The target was an (S)-ureidoglycine aminohydrolase cupin domain-containing protein from Conexibacter arvalis.

Target sequence: MAMHRMETAGAALTPAGRKATTIAGDPVEAWTALYEDERVEVGVWECTPGSFTSHWDGRTESIHVISGEGTLIEEDGTRHELTPGALVVMPAGARGTWEIRETIVKSYTIVQSG

Starting antibody Fv, with heavy and light chains each numbered sequentially: VH: QVQLVQSGAEVKKPGSSVKVSCKASGGSLSEIPISWVRQAPGQGLEWMGWIIMLIGLTNYAQKFQGRVIITADESSNTAYMELNSLKSEDTAVYYCAKSRPLREFLSDNPPLTGFFIWGQGTMVTVSS VL: DIVLTQTPLSLPVSLGDQASISCRSSQSVVDGHGNNLLHWYLQKPGQSPKLLIYKASKRRSGVPDRFSGSGSGTDFTLKISRVEAEDLGVYFCSQSVDSSSITFGAGTKLELK

The predicted pose of the binder on its target:
Amino acid sequence: MAMHRMETAGAALTPAGRKATTIAGDPVEAWTALYEDERVEVGVWECTPGSFTSHWDGRTESIHVISGEGTLIEEDGTRHELTPGALVVMPAGARGTWEIRETIVKSYTIVQSG
Amino acid sequence: QVQLVQSGAEVKKPGSSVKVSCKASGGSLSEIPISWVRQAPGQGLEWMGWIIMLIGLTNYAQKFQGRVIITADESSNTAYMELNSLKSEDTAVYYCAKSRPLREFLSDNPPLTGFFIWGQGTMVTVSS
Amino acid sequence: DIVLTQTPLSLPVSLGDQASISCRSSQSVVDGHGNNLLHWYLQKPGQSPKLLIYKASKRRSGVPDRFSGSGSGTDFTLKISRVEAEDLGVYFCSQSVDSSSITFGAGTKLELK
Repeated sequence: MAMHRMETAGAALTPAGRKATTIAGDPVEAWTALYEDERVEVGVWECTPGSFTSHWDGRTESIHVISGEGTLIEEDGTRHELTPGALVVMPAGARGTWEIRETIVKSYTIVQSG
Repeated sequence: QVQLVQSGAEVKKPGSSVKVSCKASGGSLSEIPISWVRQAPGQGLEWMGWIIMLIGLTNYAQKFQGRVIITADESSNTAYMELNSLKSEDTAVYYCAKSRPLREFLSDNPPLTGFFIWGQGTMVTVSS
Repeated sequence: DIVLTQTPLSLPVSLGDQASISCRSSQSVVDGHGNNLLHWYLQKPGQSPKLLIYKASKRRSGVPDRFSGSGSGTDFTLKISRVEAEDLGVYFCSQSVDSSSITFGAGTKLELK
């Protein structure tokens, strides 16, 4: 199996539209996958300012923030700042609210539960 | 692993309606498109529509627009398909099927990557 | 609607034969990310369809390596290098590039001579 590599800075991303779970603003996401199989997806994602909710149903996600500013907030109110260099893991079953103040660019790894 | 269990076979008269259930176990369906696909005896597969439970978003195949209603109850992790004004050509096995988006992405045009999990099917027979 | 035309509709084989099934779409099934959103299913008698190949060429976990998918854009092929008894049944291709109009091919019945 061949190895996969990309430069995350300035990566060309494909628009994916407005977040359906938007609370405030007009957050719009874009992404590209470097690698994908039945269990794992790895890529780069961006989202413009706004607030929206996310559920990690049946999957665990690890993110590394490349640029931008925001906060990921758990249901109990616990806040995780999203600034360049932040590493955050959302285990399967997690639920949270994003508050994006400057367009966030992140690398991500998603692993299916099971 | 997620499993999809459907309600039992039904015999219906023309002009009536049917509501088939699809209950998931082993995982939540809230963010995942759940499709309904039917197969008439000896025939191919026909997609009817999908639902995303979390946001109540539905999309219906043009052929069934106005006759099909897809709903869900998130608290019971169950999707439903109701087909109205039944005709004999609606006799078919009705399947629910789960797509598997691998990333956090929830929009009004979600990418579907094939149906990884299928229910066992529900035979609906429409006869006079 | 994107029409998928499968050929042949019936494919009689002996066990151990190679088998090749074609799926041609009326429009490109490539999404904005460059993925070929064409999938292959096997349905055995009395069973639900089972996904074999997704995104034209990716084998689902547990699918034997004698199954391979190829093609891009509008022309796709499913190959079985050595047919086994468990491979008999009806094969369907399907596209999901338009999530509001998912369609299937008519099916190819793989059966013993």

All structures and binding effects described here were computed rather than measured.

## Candidate 1

The mutations were heavy Glu104→Lys and Ser107→Asn, and light Gly32→Asp and Arg60→Ser. Light Arg60 had formed a salt bridge with target Glu38; the others had only grazed the target. Together, they were predicted to disfavor binding strongly. No reliable pose emerged, although losing that charge pair may have contributed.

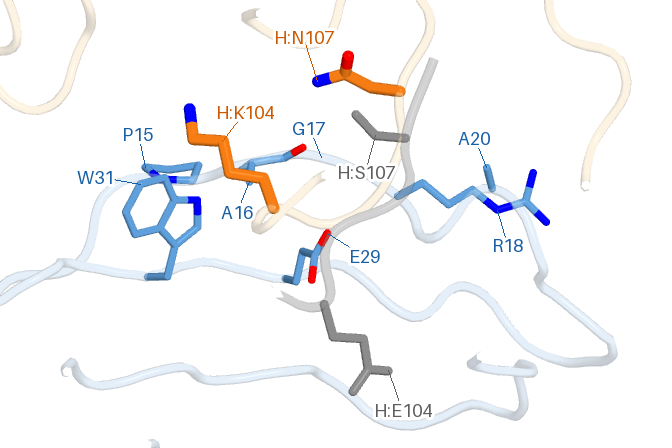
Heavy Glu104→Lys and Ser107→Asn overlaid on the earlier pose near target Ala16, Arg18 and Glu29, with old side chains gray, new ones orange and target residues blue. Only one of the repeated predictions is pictured each time, with dashes for its possible hydrogen bonds; only those that persist from model to model count as bonds in the text.

## Candidate 2

Heavy Glu104→Asp, Asp108→Glu and Pro111→Glu changed CDR-H3, the third heavy-chain binding loop. Glu104 had brushed target Arg59 and Ile110, and the others had made no stable contact. This variant might well bind more tightly, according to the prediction, and it became the working design.

Heavy Asp104 formed a salt bridge with target Lys19 and a hydrogen bond with Ser54. Heavy Glu108 paired with target Arg18 through both charge and backbone, and heavy Glu111 lay against target Trp31. Matching acids to basic target residues plausibly outweighed a lost salt bridge between light Lys58 and target Glu36.

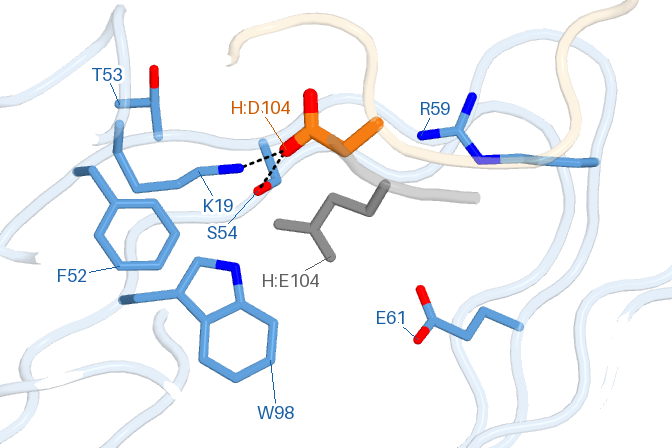
Heavy Glu104→Asp near target Lys19, Ser54 and Arg59.

## Candidate 3

Heavy Arg103→Tyr and Leu106→Val accompanied light Lys58→Tyr. Arg103 had paired with target Glu41 and rested against Trp31 and Ile110. Heavy Leu106 and light Lys58 had bonded to the backbone of target Ala20 and Glu36, respectively. This binder was modelled to engage far less tightly than the working design. It had no dependable pose, but removing two positive charges beside target acids was a plausible cause.

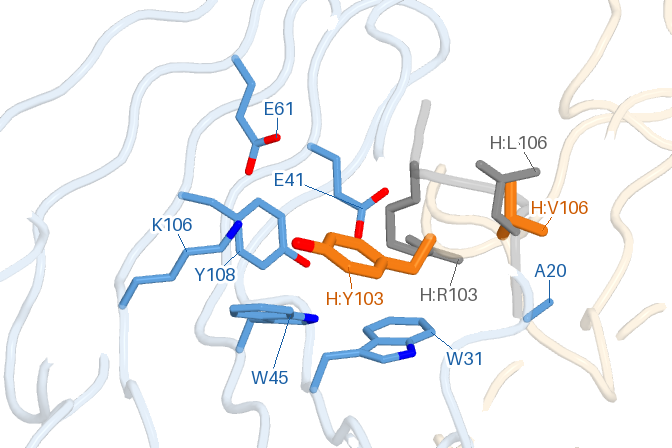
Heavy Arg103→Tyr and Leu106→Val near target Ala20, Trp31 and Glu41.

## Candidate 4

Heavy Leu57→Arg, Arg100→Lys and Pro101→Val came with light Ser96→Thr. Heavy Arg100 had engaged target Glu36, Asp37 and Glu38, heavy Pro101 had touched target Gln112, and the other two had lacked stable contacts. The set probably improved binding, by computation, and all four were carried forward.

Heavy Lys100 kept a positive charge by the acidic patch and bonded to target Glu38's backbone, while light Lys58 regained its salt bridge to target Glu36. The other new residues made little or no contact, leaving the gain only partly explained.

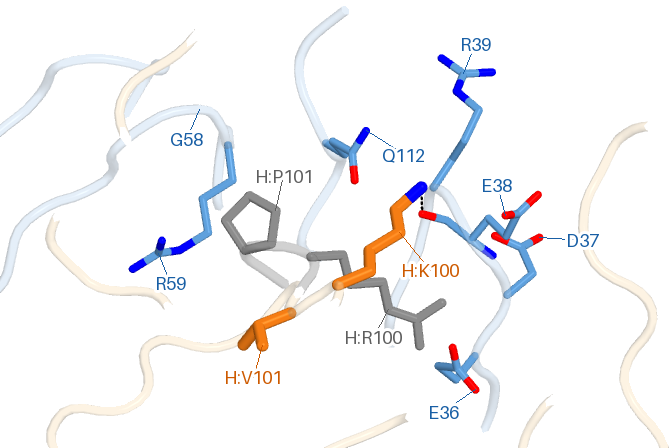
Heavy Arg100→Lys and Pro101→Val near target Glu36, Glu38 and Gln112.

## Candidate 5

Heavy Leu102→Arg joined light Tyr54→His and Lys55→Gly. Leu102 had nestled against target Arg39, Glu41 and Gln112, while light Tyr54 and Lys55 had held target Glu38 and Glu36, respectively. Following these mutations, predicted binding was much weaker. Heavy Arg102 paired with target Glu36, but light His54 and Gly55 largely let go. One new salt bridge apparently could not replace that network.

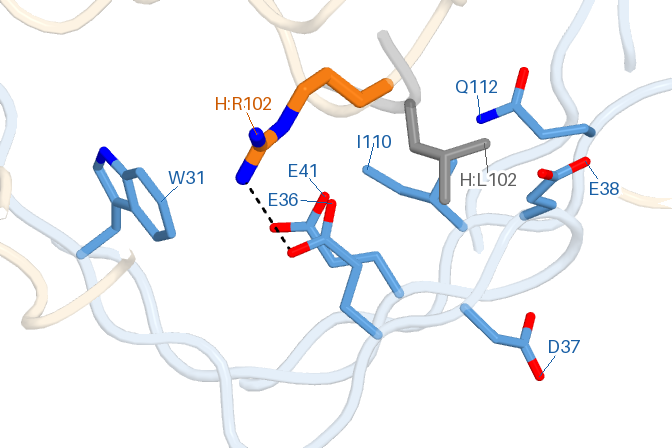
Heavy Leu102→Arg near target Glu36, Glu41 and Gln112.

## Candidate 6

Heavy Arg103→Tyr and Asp104→Thr removed the partners of target Glu41 and Lys19, while light Arg60→Asn changed a residue skimming target Glu38. The combination appeared to disfavor binding strongly in the model. Heavy Tyr103 settled among target Trp31, Trp45 and Tyr108, heavy Thr104 met target Arg59 and Ile110, and light Asn60 lost contact. Packing seemed a poor substitute for two salt bridges.

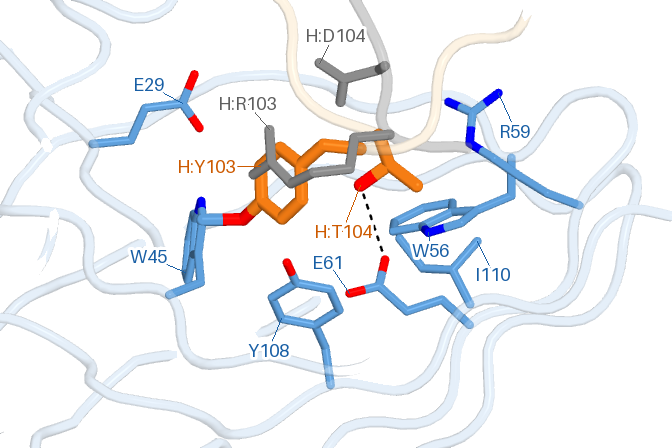
Heavy Arg103→Tyr and Asp104→Thr near target Trp45, Arg59 and Tyr108.

## Candidate 7

This candidate carried heavy Leu106→Ile, Glu108→Trp and Asn109→His, plus light Arg60→Trp. Heavy Leu106 and Glu108 had made backbone bonds with target Ala20 and Arg18; the others had made only glancing contacts. The variant was expected to bind far less tightly. Heavy Ile106 kept its bond and light Trp60 leaned on target Glu38, but heavy Trp108 lost target Arg18. Bulky rings may have disturbed the loop's backbone pairing.

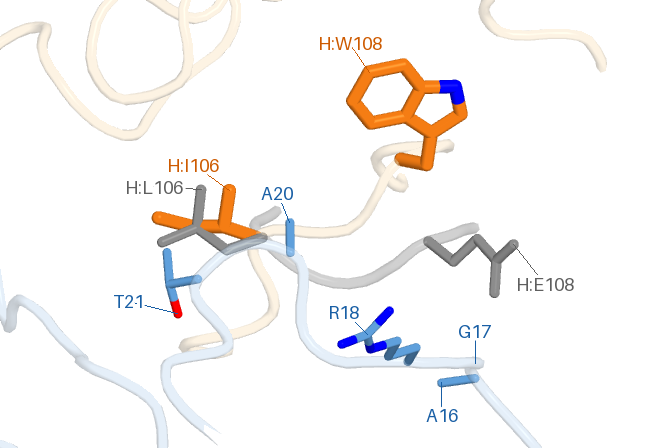
Heavy Leu106→Ile and Glu108→Trp near target Arg18, Ala20 and Thr21.

## Candidate 8

The mutations were heavy Glu31→Tyr, Arg103→Tyr and Asn109→Tyr. The old residues had, respectively, engaged target His55 and Arg59, paired with Glu41, and grazed Ala16. This binder engaged the target far less tightly in the prediction. Heavy Tyr31 reached target Thr21, Thr53 and His55, but heavy Tyr103 and Tyr109 made almost no contact. Every candidate with heavy Tyr103 had fared badly, suggesting that the arginine mattered, though it was never changed alone.

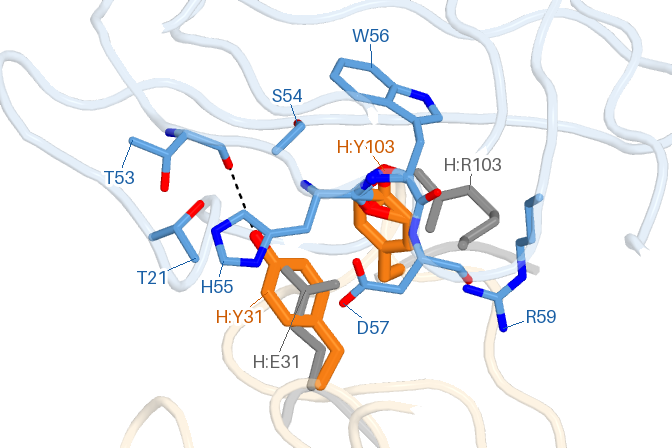
Heavy Arg103→Tyr and Glu31→Tyr near target Thr21, His55 and Arg59, with the old binder overlaid on the new pose.

## Candidate 9

Heavy Ser28→Asn, Leu102→Thr and Phe116→Trp replaced residues lying, respectively, near target Asp57, against Arg39, Glu41 and Gln112, and on Glu38. They probably made little difference to computed binding and were not kept. Heavy Asn28 and Trp116 touched the same partners, and heavy Thr102 hydrogen-bonded to target Glu41, perhaps offsetting its lost packing.

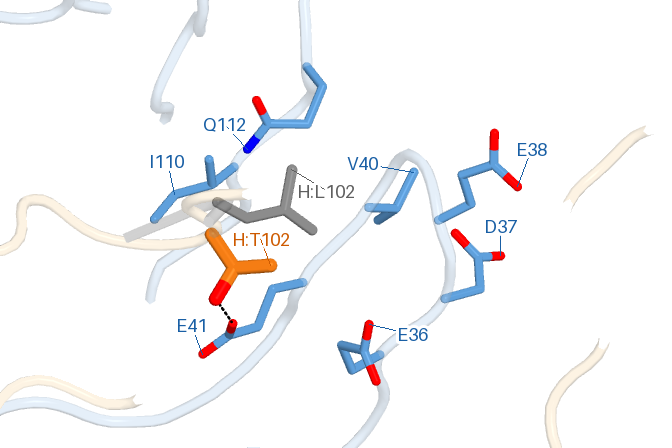
Heavy Leu102→Thr near target Glu41, Ile110 and Gln112.

## Candidate 10

Heavy Leu54→Pro and Asn109→Ile accompanied light Tyr54→Phe. The heavy residues had touched target His55 and, faintly, Ala16; light Tyr54 had bonded to target Glu38's backbone. Afterwards, predicted binding was far weaker. No convincing pose was found, so the missing tyrosine hydroxyl and proline's backbone constraint remained only suspects.

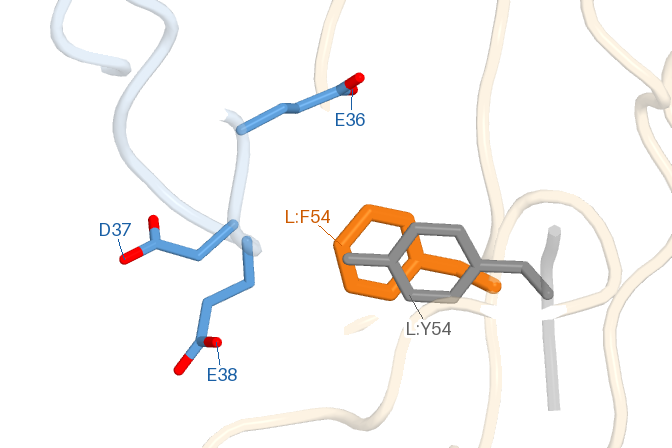
Light Tyr54→Phe near target Glu36, Asp37 and Glu38.

## Candidate 11

Heavy Glu31→Ile came with light Val29→Leu and Ser99→Ala. Glu31 had contacted target His55 and paired with Arg59, but sat near the like-charged Asp57. Neither light residue had made stable contact. As a set, the mutations appeared to favor binding in the model, and they entered the working design.

Heavy Ile31 packed against target His55 and Arg59, while the light positions stayed out of contact. Heavy Val101 gained a bond to target Gln112, and heavy Leu102 shifted toward target Ile110 and Val111. Relieving repulsion while keeping packing may have been worth a salt bridge.

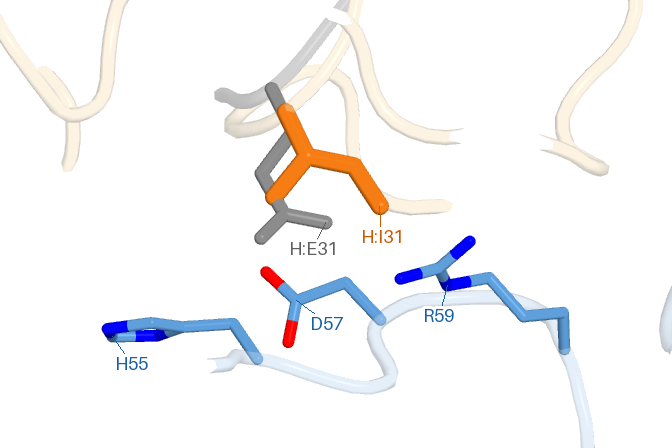
Heavy Glu31→Ile near target His55, Asp57 and Arg59.

## Candidate 12

Heavy Lys100→Asn and light Lys58→Asn removed two salt bridges to target Glu36, while light His33→Tyr changed a residue resting on target Thr14 and Trp31. This variant might well bind far less tightly, the model suggested. Light Tyr33 kept both partners and heavy Asn100 bonded to target Glu38's backbone, but light Asn58 disengaged. Lost charge complementarity was the likeliest explanation.

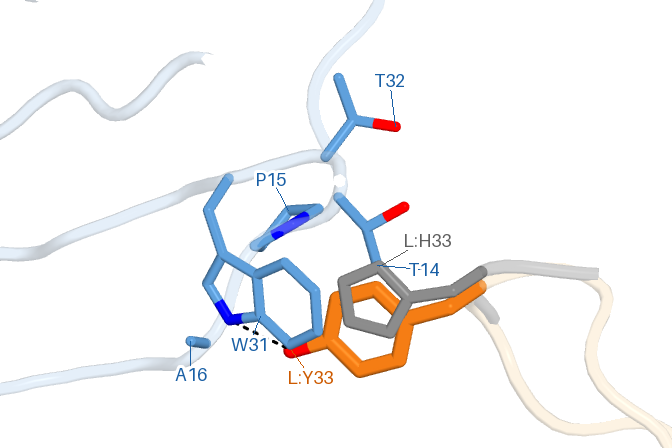
Light His33→Tyr near target Thr14 and Trp31.

## Candidate 13

Heavy Ser107→Arg and Asn109→Ile were combined with light Arg60→Asn. Both heavy residues had bonded to target Ala16's backbone, Ser107 also to target Glu29, and light Arg60 had paired with target Glu38. The binder was computed to engage far less tightly. Without a trustworthy pose, crowding near target Ala16 could not be separated from the lost charge.

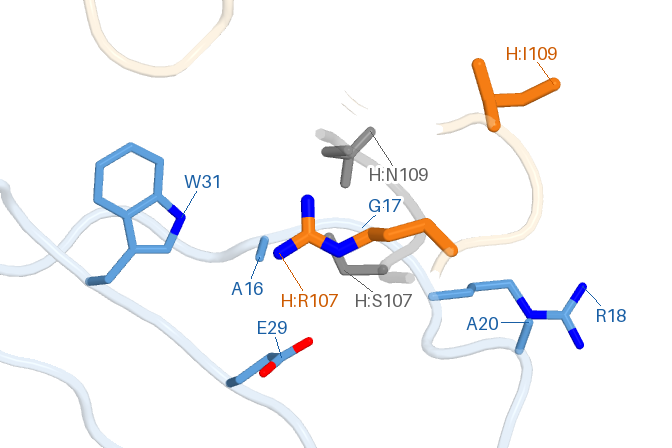
Heavy Ser107→Arg and Asn109→Ile near target Ala16 and Glu29.

## Candidate 14

Heavy Phe116→Tyr joined light His33→Leu and Ser61→Met. Phe116 and Ser61 had contacted target Glu38, and His33 had lain on target Thr14 and Trp31. The set probably impaired binding severely, by prediction. Heavy Tyr116 and light Met61 retained their partner, but light Leu33 traded target Trp31 for Thr32. Losing ring-to-ring packing may have hurt, as may several lost heavy-chain contacts.

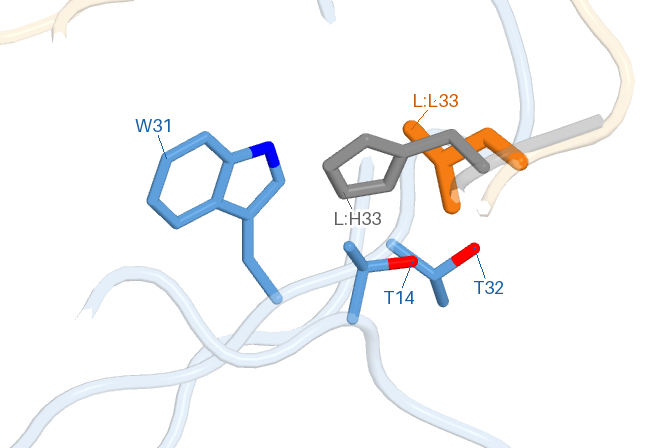
Light His33→Leu near target Thr14, Trp31 and Thr32.

## Candidate 15

Heavy Ser28→Arg, Leu106→Pro and Ser107→Gly replaced residues hydrogen-bonded, respectively, to target Asp57, Ala20, and both Ala16 and Glu29. Following these mutations, modelled binding was much weaker. Heavy Arg28 approached the like-charged target Arg95, heavy Pro106 shifted onto target Ala16 and Glu29, and heavy Gly107 made only faint contact. Proline lacks a backbone NH and glycine a hydroxyl, which plausibly loosened the loop.

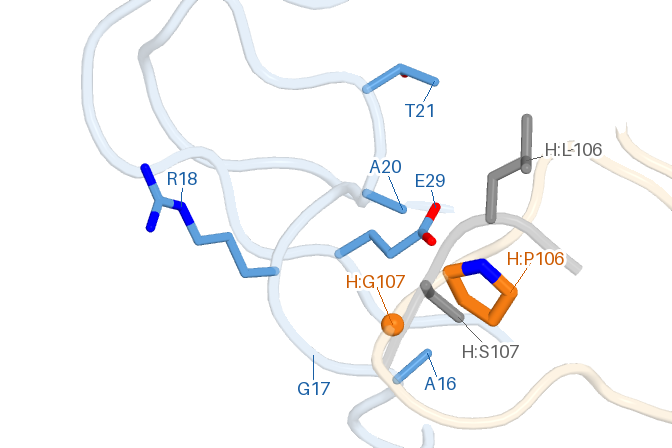
Heavy Ser107→Gly and Leu106→Pro near target Ala16, Ala20 and Glu29.

## Candidate 16

The mutations were heavy Ser28→Asn, Leu102→Asn, Leu106→Phe and Ser107→Arg. Leu102 had packed broadly, including on target Val40, Ile110 and Val111; the others had bonded to target Asp57, Ala20, and Ala16 and Glu29, respectively. Together, they appeared to disfavor computed binding strongly.

Heavy Asn102 bonded to target Glu41 and Gln112, Phe106 kept its backbone bond, and Arg107 paired with target Glu29. Lost hydrophobic packing may have contributed, but heavy Thr102 had been tolerated earlier, so the contacts gave no clear cause.

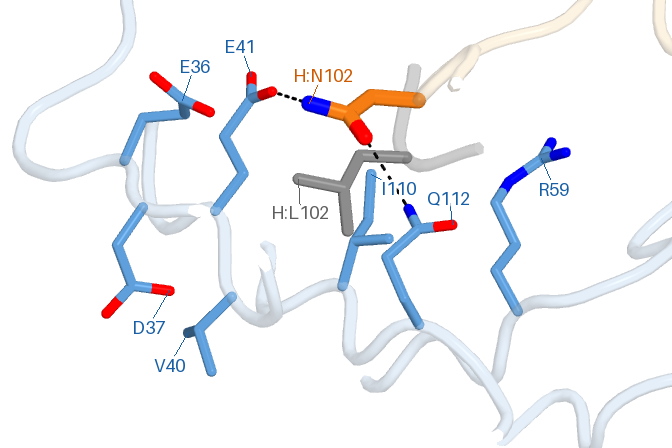
Heavy Leu102→Asn near target Val40, Glu41 and Gln112.

## Candidate 17

Heavy Val101→Leu and Asp104→Trp accompanied light Lys58→Asp. Val101 had touched target Gly58 and Gln112, Asp104 had bridged target Lys19 and Arg59, and light Lys58 had paired with target Glu36. The variant was expected to bind far less tightly. No credible pose resulted, but removing the acid from between two bases and placing another beside target Glu36 were both plausible causes.

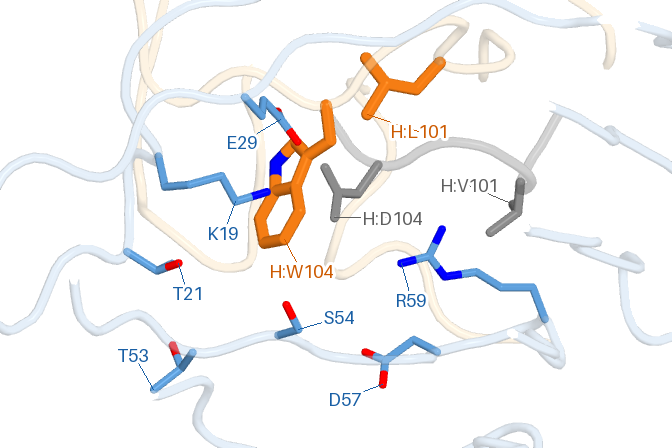
Heavy Asp104→Trp and Val101→Leu overlaid on the earlier pose near target Lys19, Asp57 and Arg59.

## The final design

Candidate 11, which included the mutations of candidates 2 and 4, was best overall. Its predicted binding far exceeded the starting design's, with moderate confidence in the interface.

Final sequence: VH: QVQLVQSGAEVKKPGSSVKVSCKASGGSLSIIPISWVRQAPGQGLEWMGWIIMLIGRTNYAQKFQGRVIITADESSNTAYMELNSLKSEDTAVYYCAKSKVLRDFLSENPELTGFFIWGQGTMVTVSS VL: DIVLTQTPLSLPVSLGDQASISCRSSQSLVDGHGNNLLHWYLQKPGQSPKLLIYKASKRRSGVPDRFSGSGSGTDFTLKISRVEAEDLGVYFCSQTVDASSITFGAGTKLELK

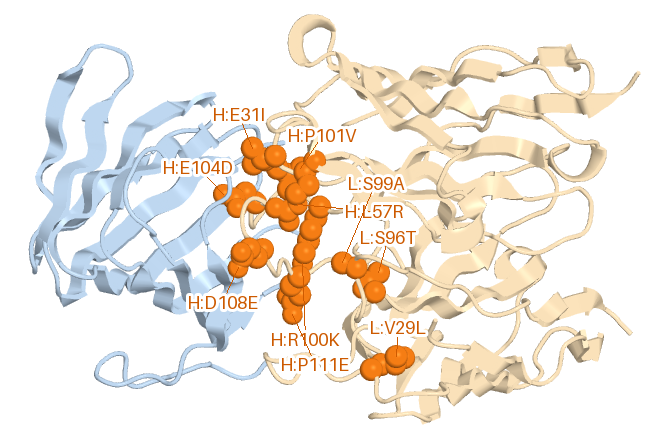
The final complex, with the target pale blue, the binder pale orange and side chains differing from the start as orange spheres.

## What the predictions favored

Because mutations came in groups, these preferences were inferences. The predictions chiefly favored matched charges. Heavy Lys100 and light Lys55, Lys58 and Arg60 faced target Glu36 and Glu38, supported by light Tyr54's hydrogen bonds. Heavy Arg103 paired with target Glu41, and a short acid at heavy 104 bridged target Lys19 and Arg59.

They also favored backbone pairing of heavy Leu106, Glu108 and Asn109 with target Ala16, Arg18 and Ala20, with a small hydroxyl side chain at heavy 107. Packing came from heavy Ile31 on target His55, heavy Leu102 near target Ile110 (threonine was tolerated), and light His33 on target Trp31.

The predictions disfavored sets that removed those charges, placed like charges together, or put bulky residues or proline into heavy 106–109, even when new contacts formed.